The binder covers a largely helical face of a PsbP C-terminal domain-containing protein from an unclassified deltaproteobacterium. It is a nanobody whose framework, CDR1 and CDR2 lie along the helix, while CDR3 reaches a neighbouring hydrophobic patch.

Target: MLAVVLSLVFTSTQLIAQNDGQPVVNDLLGVTVSPPEGWELVKLPGNDKSIASYRHAESGSQLEVIGTKLINSDMTQVFFDTFHQSLLGADFVEYSAATDTKIGAIDGKQTEYSFEHTGLKLRVVVFSFTKDDSAFLVIGYFEDAKRDTYYESLKSLVDQLKFS

Starting nanobody: EVQLVESGGGLVQAGGSLRLSCAASGFTISKSHMYWYRQAPGKEREWVAAILLRGTTYYADSVKGRFTISRDNSKNTVYLQMNSLKPEDTAVYYCNVLVPLGPFENKEYWGQGTQVTVSS

The predicted pose of the binder on its target:
């Protein structure tokens, strides 16, 4: 069901593979994203806040880095809650409460969501944090049964973020 | 076609009140995130208030306690009630909407704006 929902949203969109292994640099947000081992960089049109997206072909799992400049610090909670409520609006439920975590030296939160429909079970893992005047989400999309296997790649992506 | 039509702006004395309306068509506001922004002459656009998909409201520090965002789903309209207006509230006010197309994709629309002028 999640794959069908995502596919319907992208019916006029084609994933564009960029398999050169190069980091993705976003100069505006001051962040460099290194590709996790075994994942293919893809480009998803239609989301201007997306910095990098990666797909694991065998599992169908996806990783995404999202970031935006905040106009002021009051928007921090608005940005994160907008994402949270969009997931709830798509029939995801919070799987676990947000817990404190680290993104290198940066304090952040990890939150998980689940979706189940007609035997399809999905898990979304979200790292959320701020750096300077920007807010970031680093997101993993997995089949529920595969979450623990591919979480390592998400954590590696998070741990390898570099800020300038 | 999505349309956002703002109204309710005008000239008001300091300490006065105005209510802005943003009438939406082409989508359902109860399934969208709605925002008010403002831009004063020579300044960057700034966020003012939000009402999110599930009804949660947020306000910029500069307007807390004075401004209230609300919506009427039956009229497909979002409001910004502005009380205790100050000259520094003078700006063009914009309605902005994010329509979720999926959990990770939104479509963004802007109104044309309505002028609010607060005289001292």
């Amino acid at each position: 069901m999640l794959a069908v929902v995502l596919s319907l949203v992208f019916t006029s969109t084609q994933l564009i593979a960029q398999n050169d292994g190069q980091p993705v640099v976003n100069d505006l947000l001051g962040v460099t994203v290194s590709p996790p081992e075994g994942w293919e960089l893809v480009k998803l049109p239609g989301n201007d806040k997306s910095i990098a997206s990666y797909r694991h072909a065998e599992s169908g799992s996806q990783l995404e880095v999202i970031g935006t400049k905040l106009i002021n610090s009051d928007m921090t909670q608005v940005f994160f809650d907008t994402f949270h409520q969009s997931l709830l609006g798509a029939d995801f439920v919070e799987y676990s409460a947000a817990t404190d975590t680290k993104i290198g030296a940066i304090d952040g939160k990890q939150t998980e969501y689940s979706f189940e429909h007609t035997g399809l079970k999905l898990r979304v893992v979200v790292f959320s944090f701020t750096k300077d005047d920007s807010a970031f989400l680093v997101i993993g999309y997995f089949e529920d049964a595969k979450r623990d296997t591919y979480y390592e790649s998400l954590k590696s992506l998070v741990d390898q973020l570099k800020f300038s | 076609e999505v349309q956002l039509v703002e109204s309710g702006g005008g000239l008001v004395q300091a300490g006065g009140s105005l209510r802005l309306s943003c009438a939406a068509s082409g989508f359902t506001i109860s399934k969208s995130h709605m925002y008010w922004y403002r831009q004063a002459p020579g300044k960057e656009r700034e966020w003012v208030a939000a009402i999110l998909l599930r009804g949660t409201t947020y306000y910029a520090d500069s307007v807390k306690g004075r401004f209230t965002i609300s919506r009427d789903n039956s009229k497909n309209t979002v409001y910004l009630q502005m009380n205790s207006l100050k000259p520094e509230d003078t700006a063009v006010y914009y309605c902005n909407v994010l329509v979720p197309l999926g959990p990770f994709e939104n479509k963004e629309y802007w109104g044309q704006g309505t002028q609010v002028t607060v005289s001292s």

All structures and binding effects here are computed; nothing was made or measured. Numbering is sequential along each chain, not by an antibody scheme. Each round modifies the best design so far, the incumbent.

## Round 1: CDR1 and CDR3

His33Tyr, Tyr35Asn, Pro103Arg and Phe104Met come together. His33 and Tyr35 hydrogen-bond to target Ser86 and Thr82 respectively, Pro103 touches target Ala90 and Phe92, and Phe104 meets target Leu6, Phe83, Leu87 and Tyr141. The set is predicted to be severely damaging. No reliable pose emerges, so blame cannot be assigned.

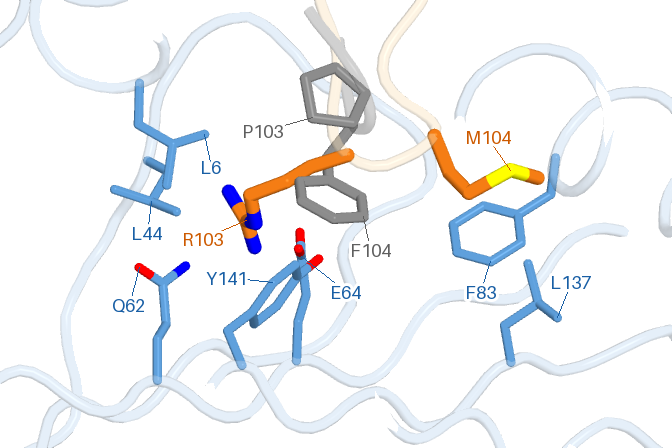
Phe104Met and Pro103Arg laid onto the earlier pose near target Phe83 and Tyr141, with old side chains gray, new ones orange and target residues blue. These views use one predicted model apiece and draw its polar contacts as dashes; the discussion ignores those that don't recur across predictions.

## Round 2: position 104

Phe104Ile alone replaces the ring lying on that hydrophobic patch. The predicted effect is positive, making this the incumbent. Ile104 keeps target Phe83 and Tyr141 and adds Ile139, while binder Leu101 reaches target Gly46. A compact, branched side chain probably lets the loop settle better.

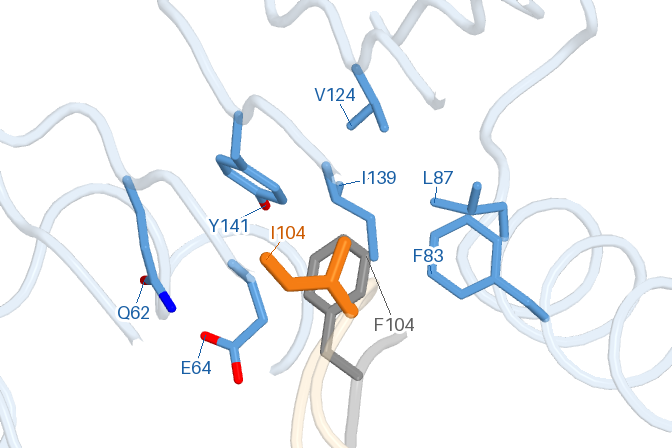
Phe104Ile with target Phe83, Ile139 and Tyr141.

## Round 3: CDR2 and CDR3

The substitutions are Leu52Phe, Thr56Val, Ile104Thr and Asn106Ser. Leu52 rests on target Asp81 and Gln85, Thr56 hydrogen-bonds to Gln85, Ile104 occupies the patch, and Asn106 grazes the target. By the score the variant is far inferior, without a dependable pose. Removing the hydroxyl at 56 and making 104 more polar could both contribute.

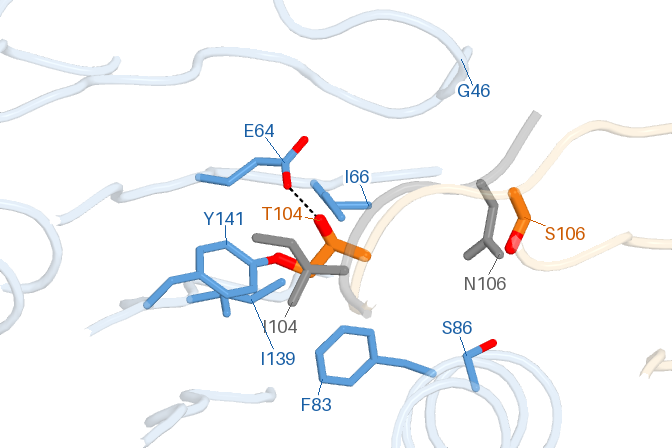
Ile104Thr and Asn106Ser near target Gly46, Phe83 and Ile139.

## Round 4: position 33

His33Phe replaces an imidazole that hydrogen-bonds to target Ser86 and the Thr82 backbone. A much weaker binder is expected. Phe33 still lies against target Thr82, Gln85 and Ser86 but cannot make either bond, suggesting that this site needs polar atoms as well as shape.

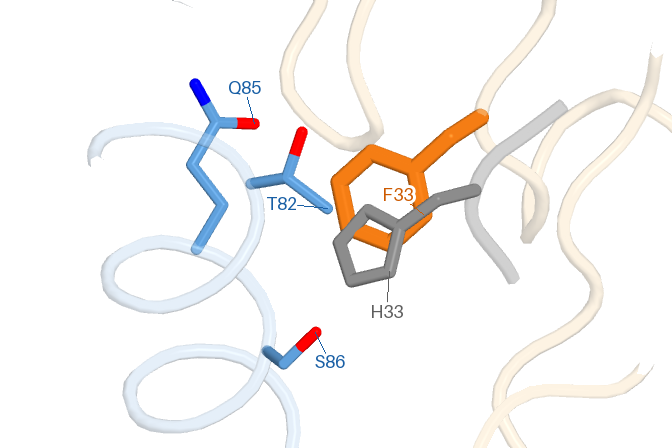
His33Phe with target Thr82, Gln85 and Ser86.

## Round 5: position 106

Asn106Phe changes a residue that only brushes target Ser86 and the Gly46–Asp48 loop. It is predicted to be tolerated, with no real change, so the incumbent stays. Phe106 contacts target Thr82 and Ser86 and bonds backbone to backbone with Asp48, but binder His33 loses its packing on target Gln85, perhaps cancelling the gain.

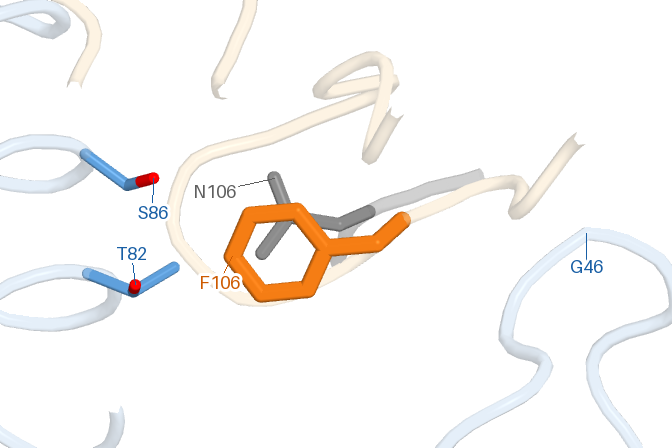
Asn106Phe with target Gly46, Thr82 and Ser86.

## Round 6: positions 54, 103, 106 and 107

Asn106Phe returns with Arg54Leu, Pro103Trp and Lys107Asp. Arg54 touches target Gln85 and Leu88, Pro103 target Phe92 and Tyr141, and Lys107 target Gly46. The combination is predicted to be advantageous, and all four carry forward.

Trp103 spreads over target Ser86, Leu87, Val124 and Ile139, while binder Ile104 shifts to target Ile66 and bonds through its backbone to Asn47. Phe106 forms a backbone bond with target Gly46, Leu54 preserves the arginine's contacts, and Asp107 makes no lasting contact. Burying the indole is a plausible explanation, though this round does not isolate it.

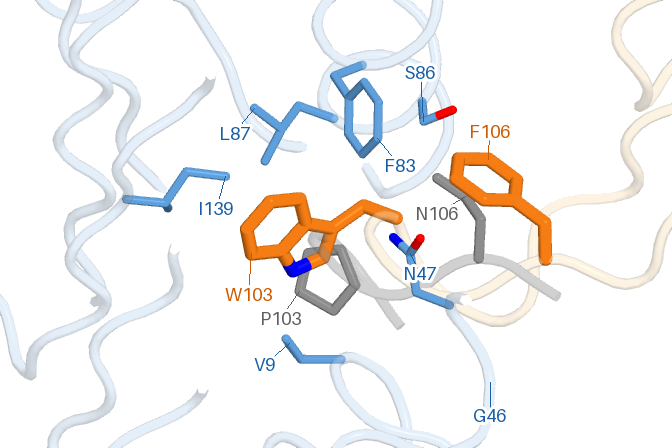
Pro103Trp and Asn106Phe with target Gly46, Phe83, Leu87 and Ile139.

## Round 7: positions 52, 54, 101 and 102

Leu52Phe and Leu54Tyr alter residues flanking target Gln85; Leu101His and Gly102Tyr alter residues skimming target Leu8. The predicted effect is strongly negative, and no convincing complex forms. The added rings may crowd the interface.

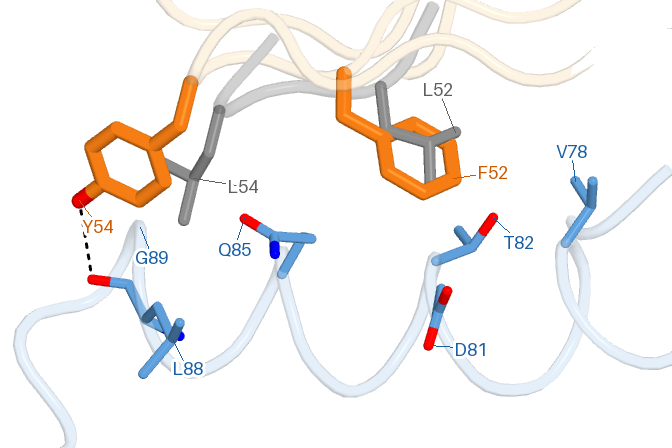
Leu54Tyr and Leu52Phe near target Asp81, Gln85 and Leu88.

## Round 8: positions 102 and 108

Gly102Asn is paired with Glu108Arg. Gly102 scarcely meets the target, and Glu108 sits near the like charge of target Asp48. This design is expected to be a stronger binder and becomes the incumbent. Arg108 forms a salt bridge with Asp48, despite target Lys49 nearby; Asn102 rests on target Leu8, and Trp103 gains target Phe92. Turning repulsion into attraction probably helps, but the two substitutions are not separated.

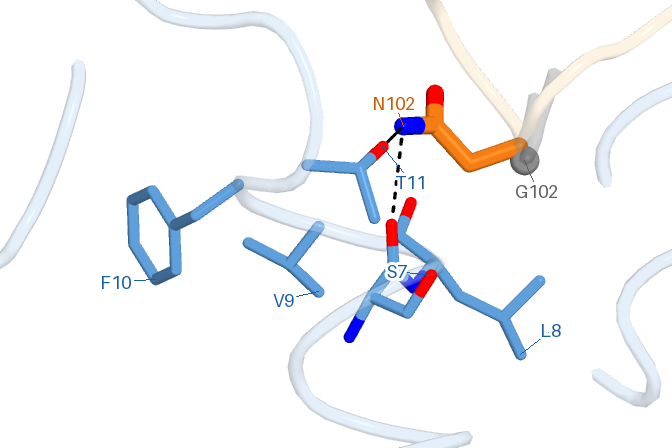
Gly102Asn beside target Ser7, Leu8 and Val9.

## Round 9: positions 55 and 98

Gly55Asp and Leu98Phe change residues in marginal contact with target Gln85 and Thr82 respectively. The pair is far inferior by the score. Phe98 now presses on Thr82, but the pose moves and Trp103 leaves target Leu87, Phe92 and Val124. The new contact apparently costs better ones.

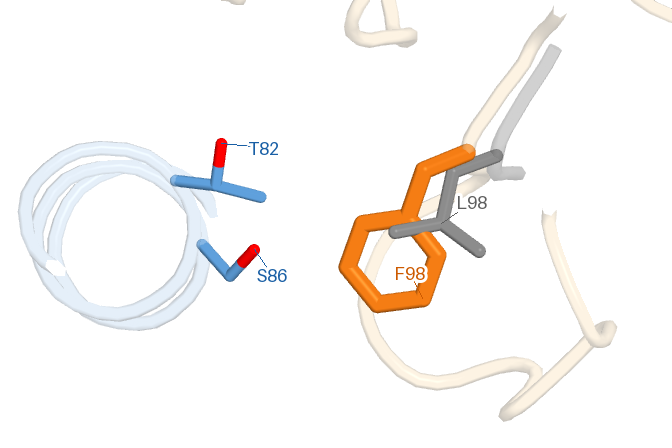
Leu98Phe with target Thr82 and Ser86.

## Round 10: positions 100 and 105

Pro100Gly comes with Glu105Pro. Pro100 just reaches target Ser86, while Glu105 lies against target Leu44 and Gly46. Predicted binding falls sharply. Neither replacement engages the target much, and Ile104 loses target Leu44, Glu64 and its bond to Asn47. Moving a proline probably reshapes the loop.

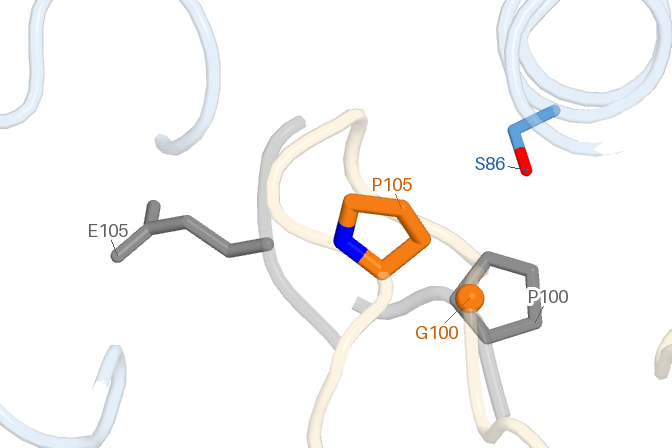
Glu105Pro and Pro100Gly near target Ser86, with the old binder laid onto the new pose.

## Round 11: position 100

Pro100Val alone changes the proline beside target Ser86. It is predicted to be highly damaging. Val100 packs on Ser86, yet Trp103 loses target Phe83 and Val124, and framework Tyr37 loses target Ile71. I read the proline as a backbone restraint that positions CDR3.

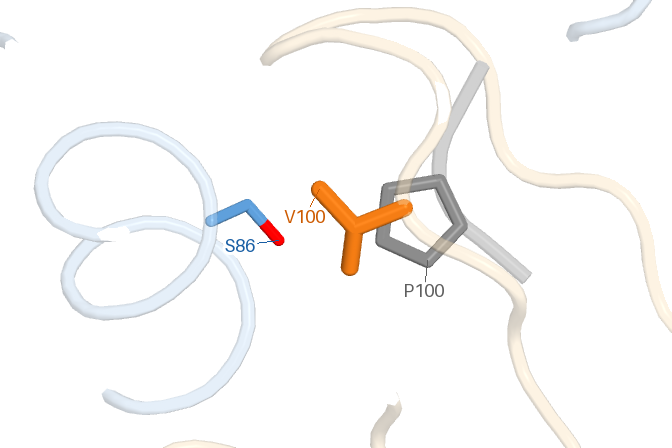
Pro100Val beside target Ser86.

## Round 12: CDR2 and position 100

Ala50Gly, Leu52Phe, Gly55His and Pro100Ser are combined. Only Leu52 has substantial contacts, with target Asp81 and Gln85. The variant is expected to bind far more weakly and has no credible pose. Losing the proline could suffice, though the others may contribute.

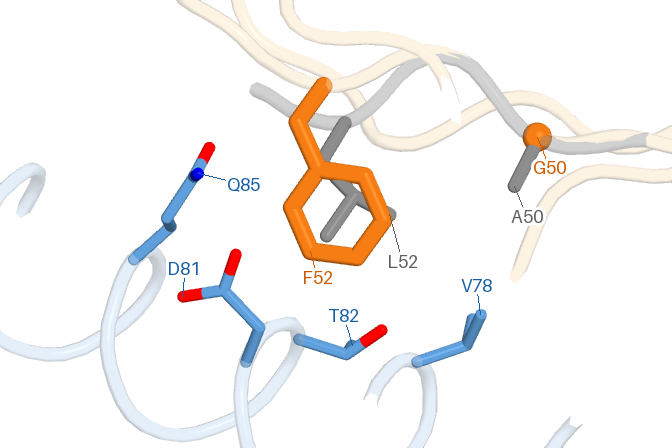
Leu52Phe and Ala50Gly laid onto the earlier pose near target Val78, Asp81 and Gln85.

## Round 13: positions 33 and 52

His33Ser and Leu52His change neighbours on the target helix, one bonding to its Thr82 and Ser86, the other covering its Asp81 and Gln85. The predicted effect is heavily negative. With no trustworthy pose, I can only suggest that serine is too short to replace histidine's bonds.

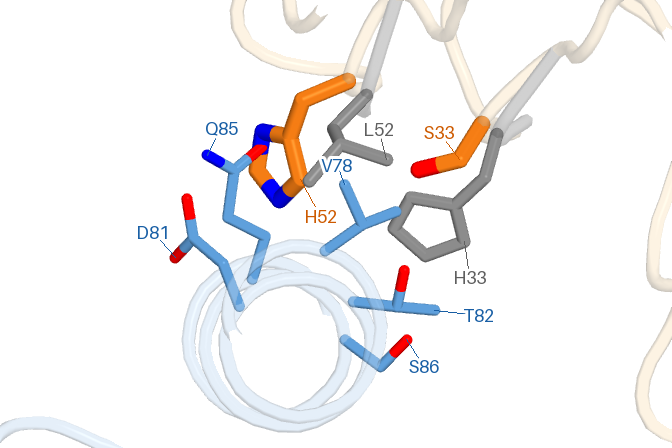
Leu52His and His33Ser laid onto the earlier pose near target Thr82, Gln85 and Ser86.

## Round 14: positions 104 and 108

Ile104Thr accompanies Arg108Gln. Ile104 contacts target Leu44, Asn47, Glu64 and Ile66, and Arg108 pairs with target Asp48. The score ranks this far below the incumbent. Thr104 touches target Ile66 and Phe83, Gln108 has no stable partner, and Phe106 loses its bond to target Gly46. Weaker hydrophobic packing and the missing salt bridge may both matter.

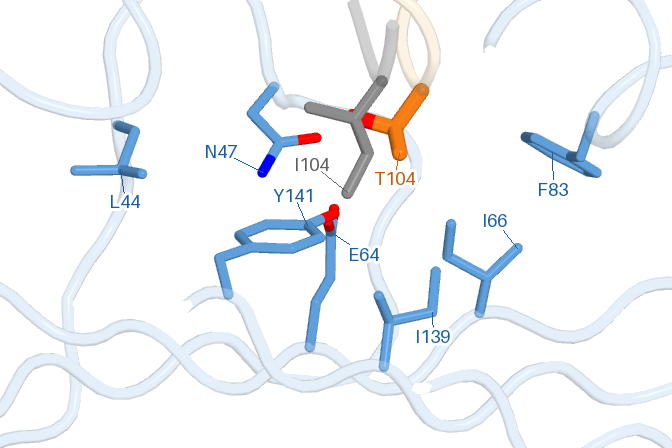
Ile104Thr with target Leu44, Asn47, Ile66 and Phe83.

## Round 15: positions 103 and 105

Trp103Pro restores the starting residue, alongside Glu105Thr. Trp103 fills the hydrophobic patch, and Glu105 touches target Leu44 and Gly46. A weaker binder is expected. Pro103 reaches target Leu8, Leu87 and Phe92 but not Phe83, Val124, Ile139 or Tyr141; Thr105 meets target Leu44 and Asn47. The poorer filling is the likelier cause.

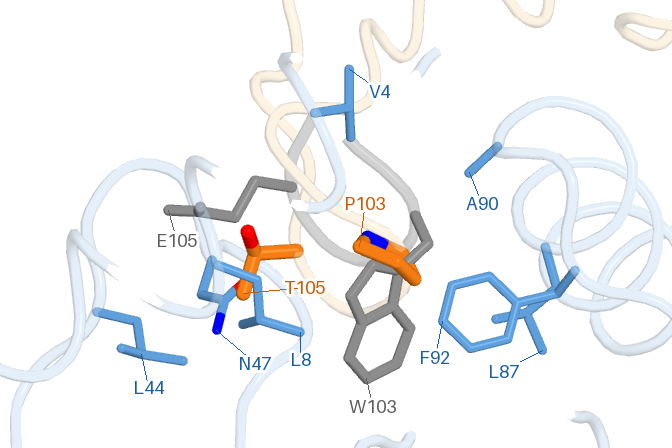
Trp103Pro and Glu105Thr with target Leu8, Leu44, Leu87 and Phe92.

## Round 16: positions 35 and 102

Tyr35Arg and Asn102Asp introduce charges. Tyr35 covers target Val78 and bonds to Thr82, while Asn102 touches target Leu8. The pair is predicted to be very damaging. Neither new residue holds a contact, the pose shifts, and Trp103 loses target Leu87, Phe92 and Val124. Charge probably suits these nonpolar neighbours poorly.

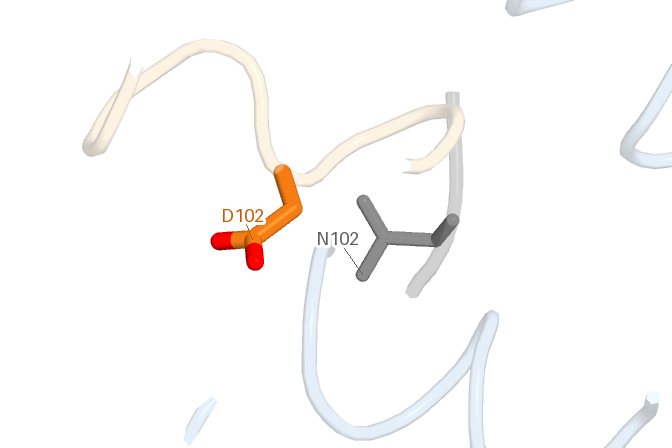
Asn102Asp, with the old binder laid onto the new pose and no target residue close enough to draw.

## The resulting design

The round 8 design is the overall best, far superior to the start by the score, with a confidently modelled interface. It carries Arg54Leu, Gly102Asn, Pro103Trp, Phe104Ile, Asn106Phe, Lys107Asp and Glu108Arg.

Final nanobody: EVQLVESGGGLVQAGGSLRLSCAASGFTISKSHMYWYRQAPGKEREWVAAILLLGTTYYADSVKGRFTISRDNSKNTVYLQMNSLKPEDTAVYYCNVLVPLNWIEFDRYWGQGTQVTVSS

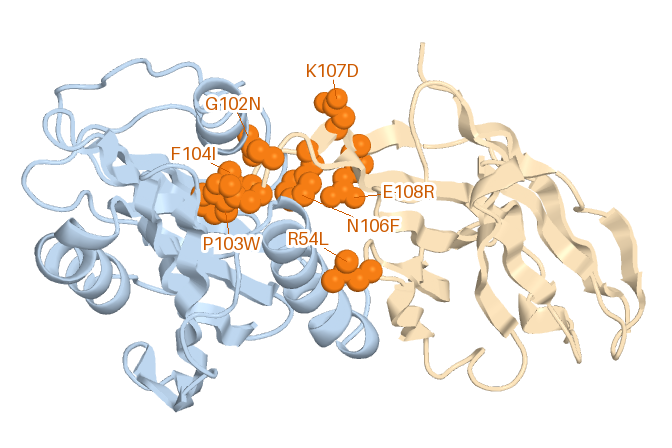
The final complex, target pale blue and binder pale orange, with side chains that differ from the start as orange spheres.

Along the target helix, the predictions favor keeping the binder's hydrogen-bonding rings, His33 and Tyr35, against target Thr82 and Ser86, with Leu52 and Thr56 at target Gln85. Binder Tyr37, Trp47 and Tyr58 complete this surface but are never varied.

In CDR3 they favor a large aromatic at 103 for the patch around target Leu87, Val124 and Ile139, a branched hydrophobe at 104 against target Leu44 and Ile66, a positive charge at 108 facing target Asp48, and proline at 100. They argue against losing hydrogen bonds at 33 or replacing Pro100. More tentatively, since these only come in combinations, they disfavor rings at 52 or 98, a polar residue at 104, and charges at 35 or 102.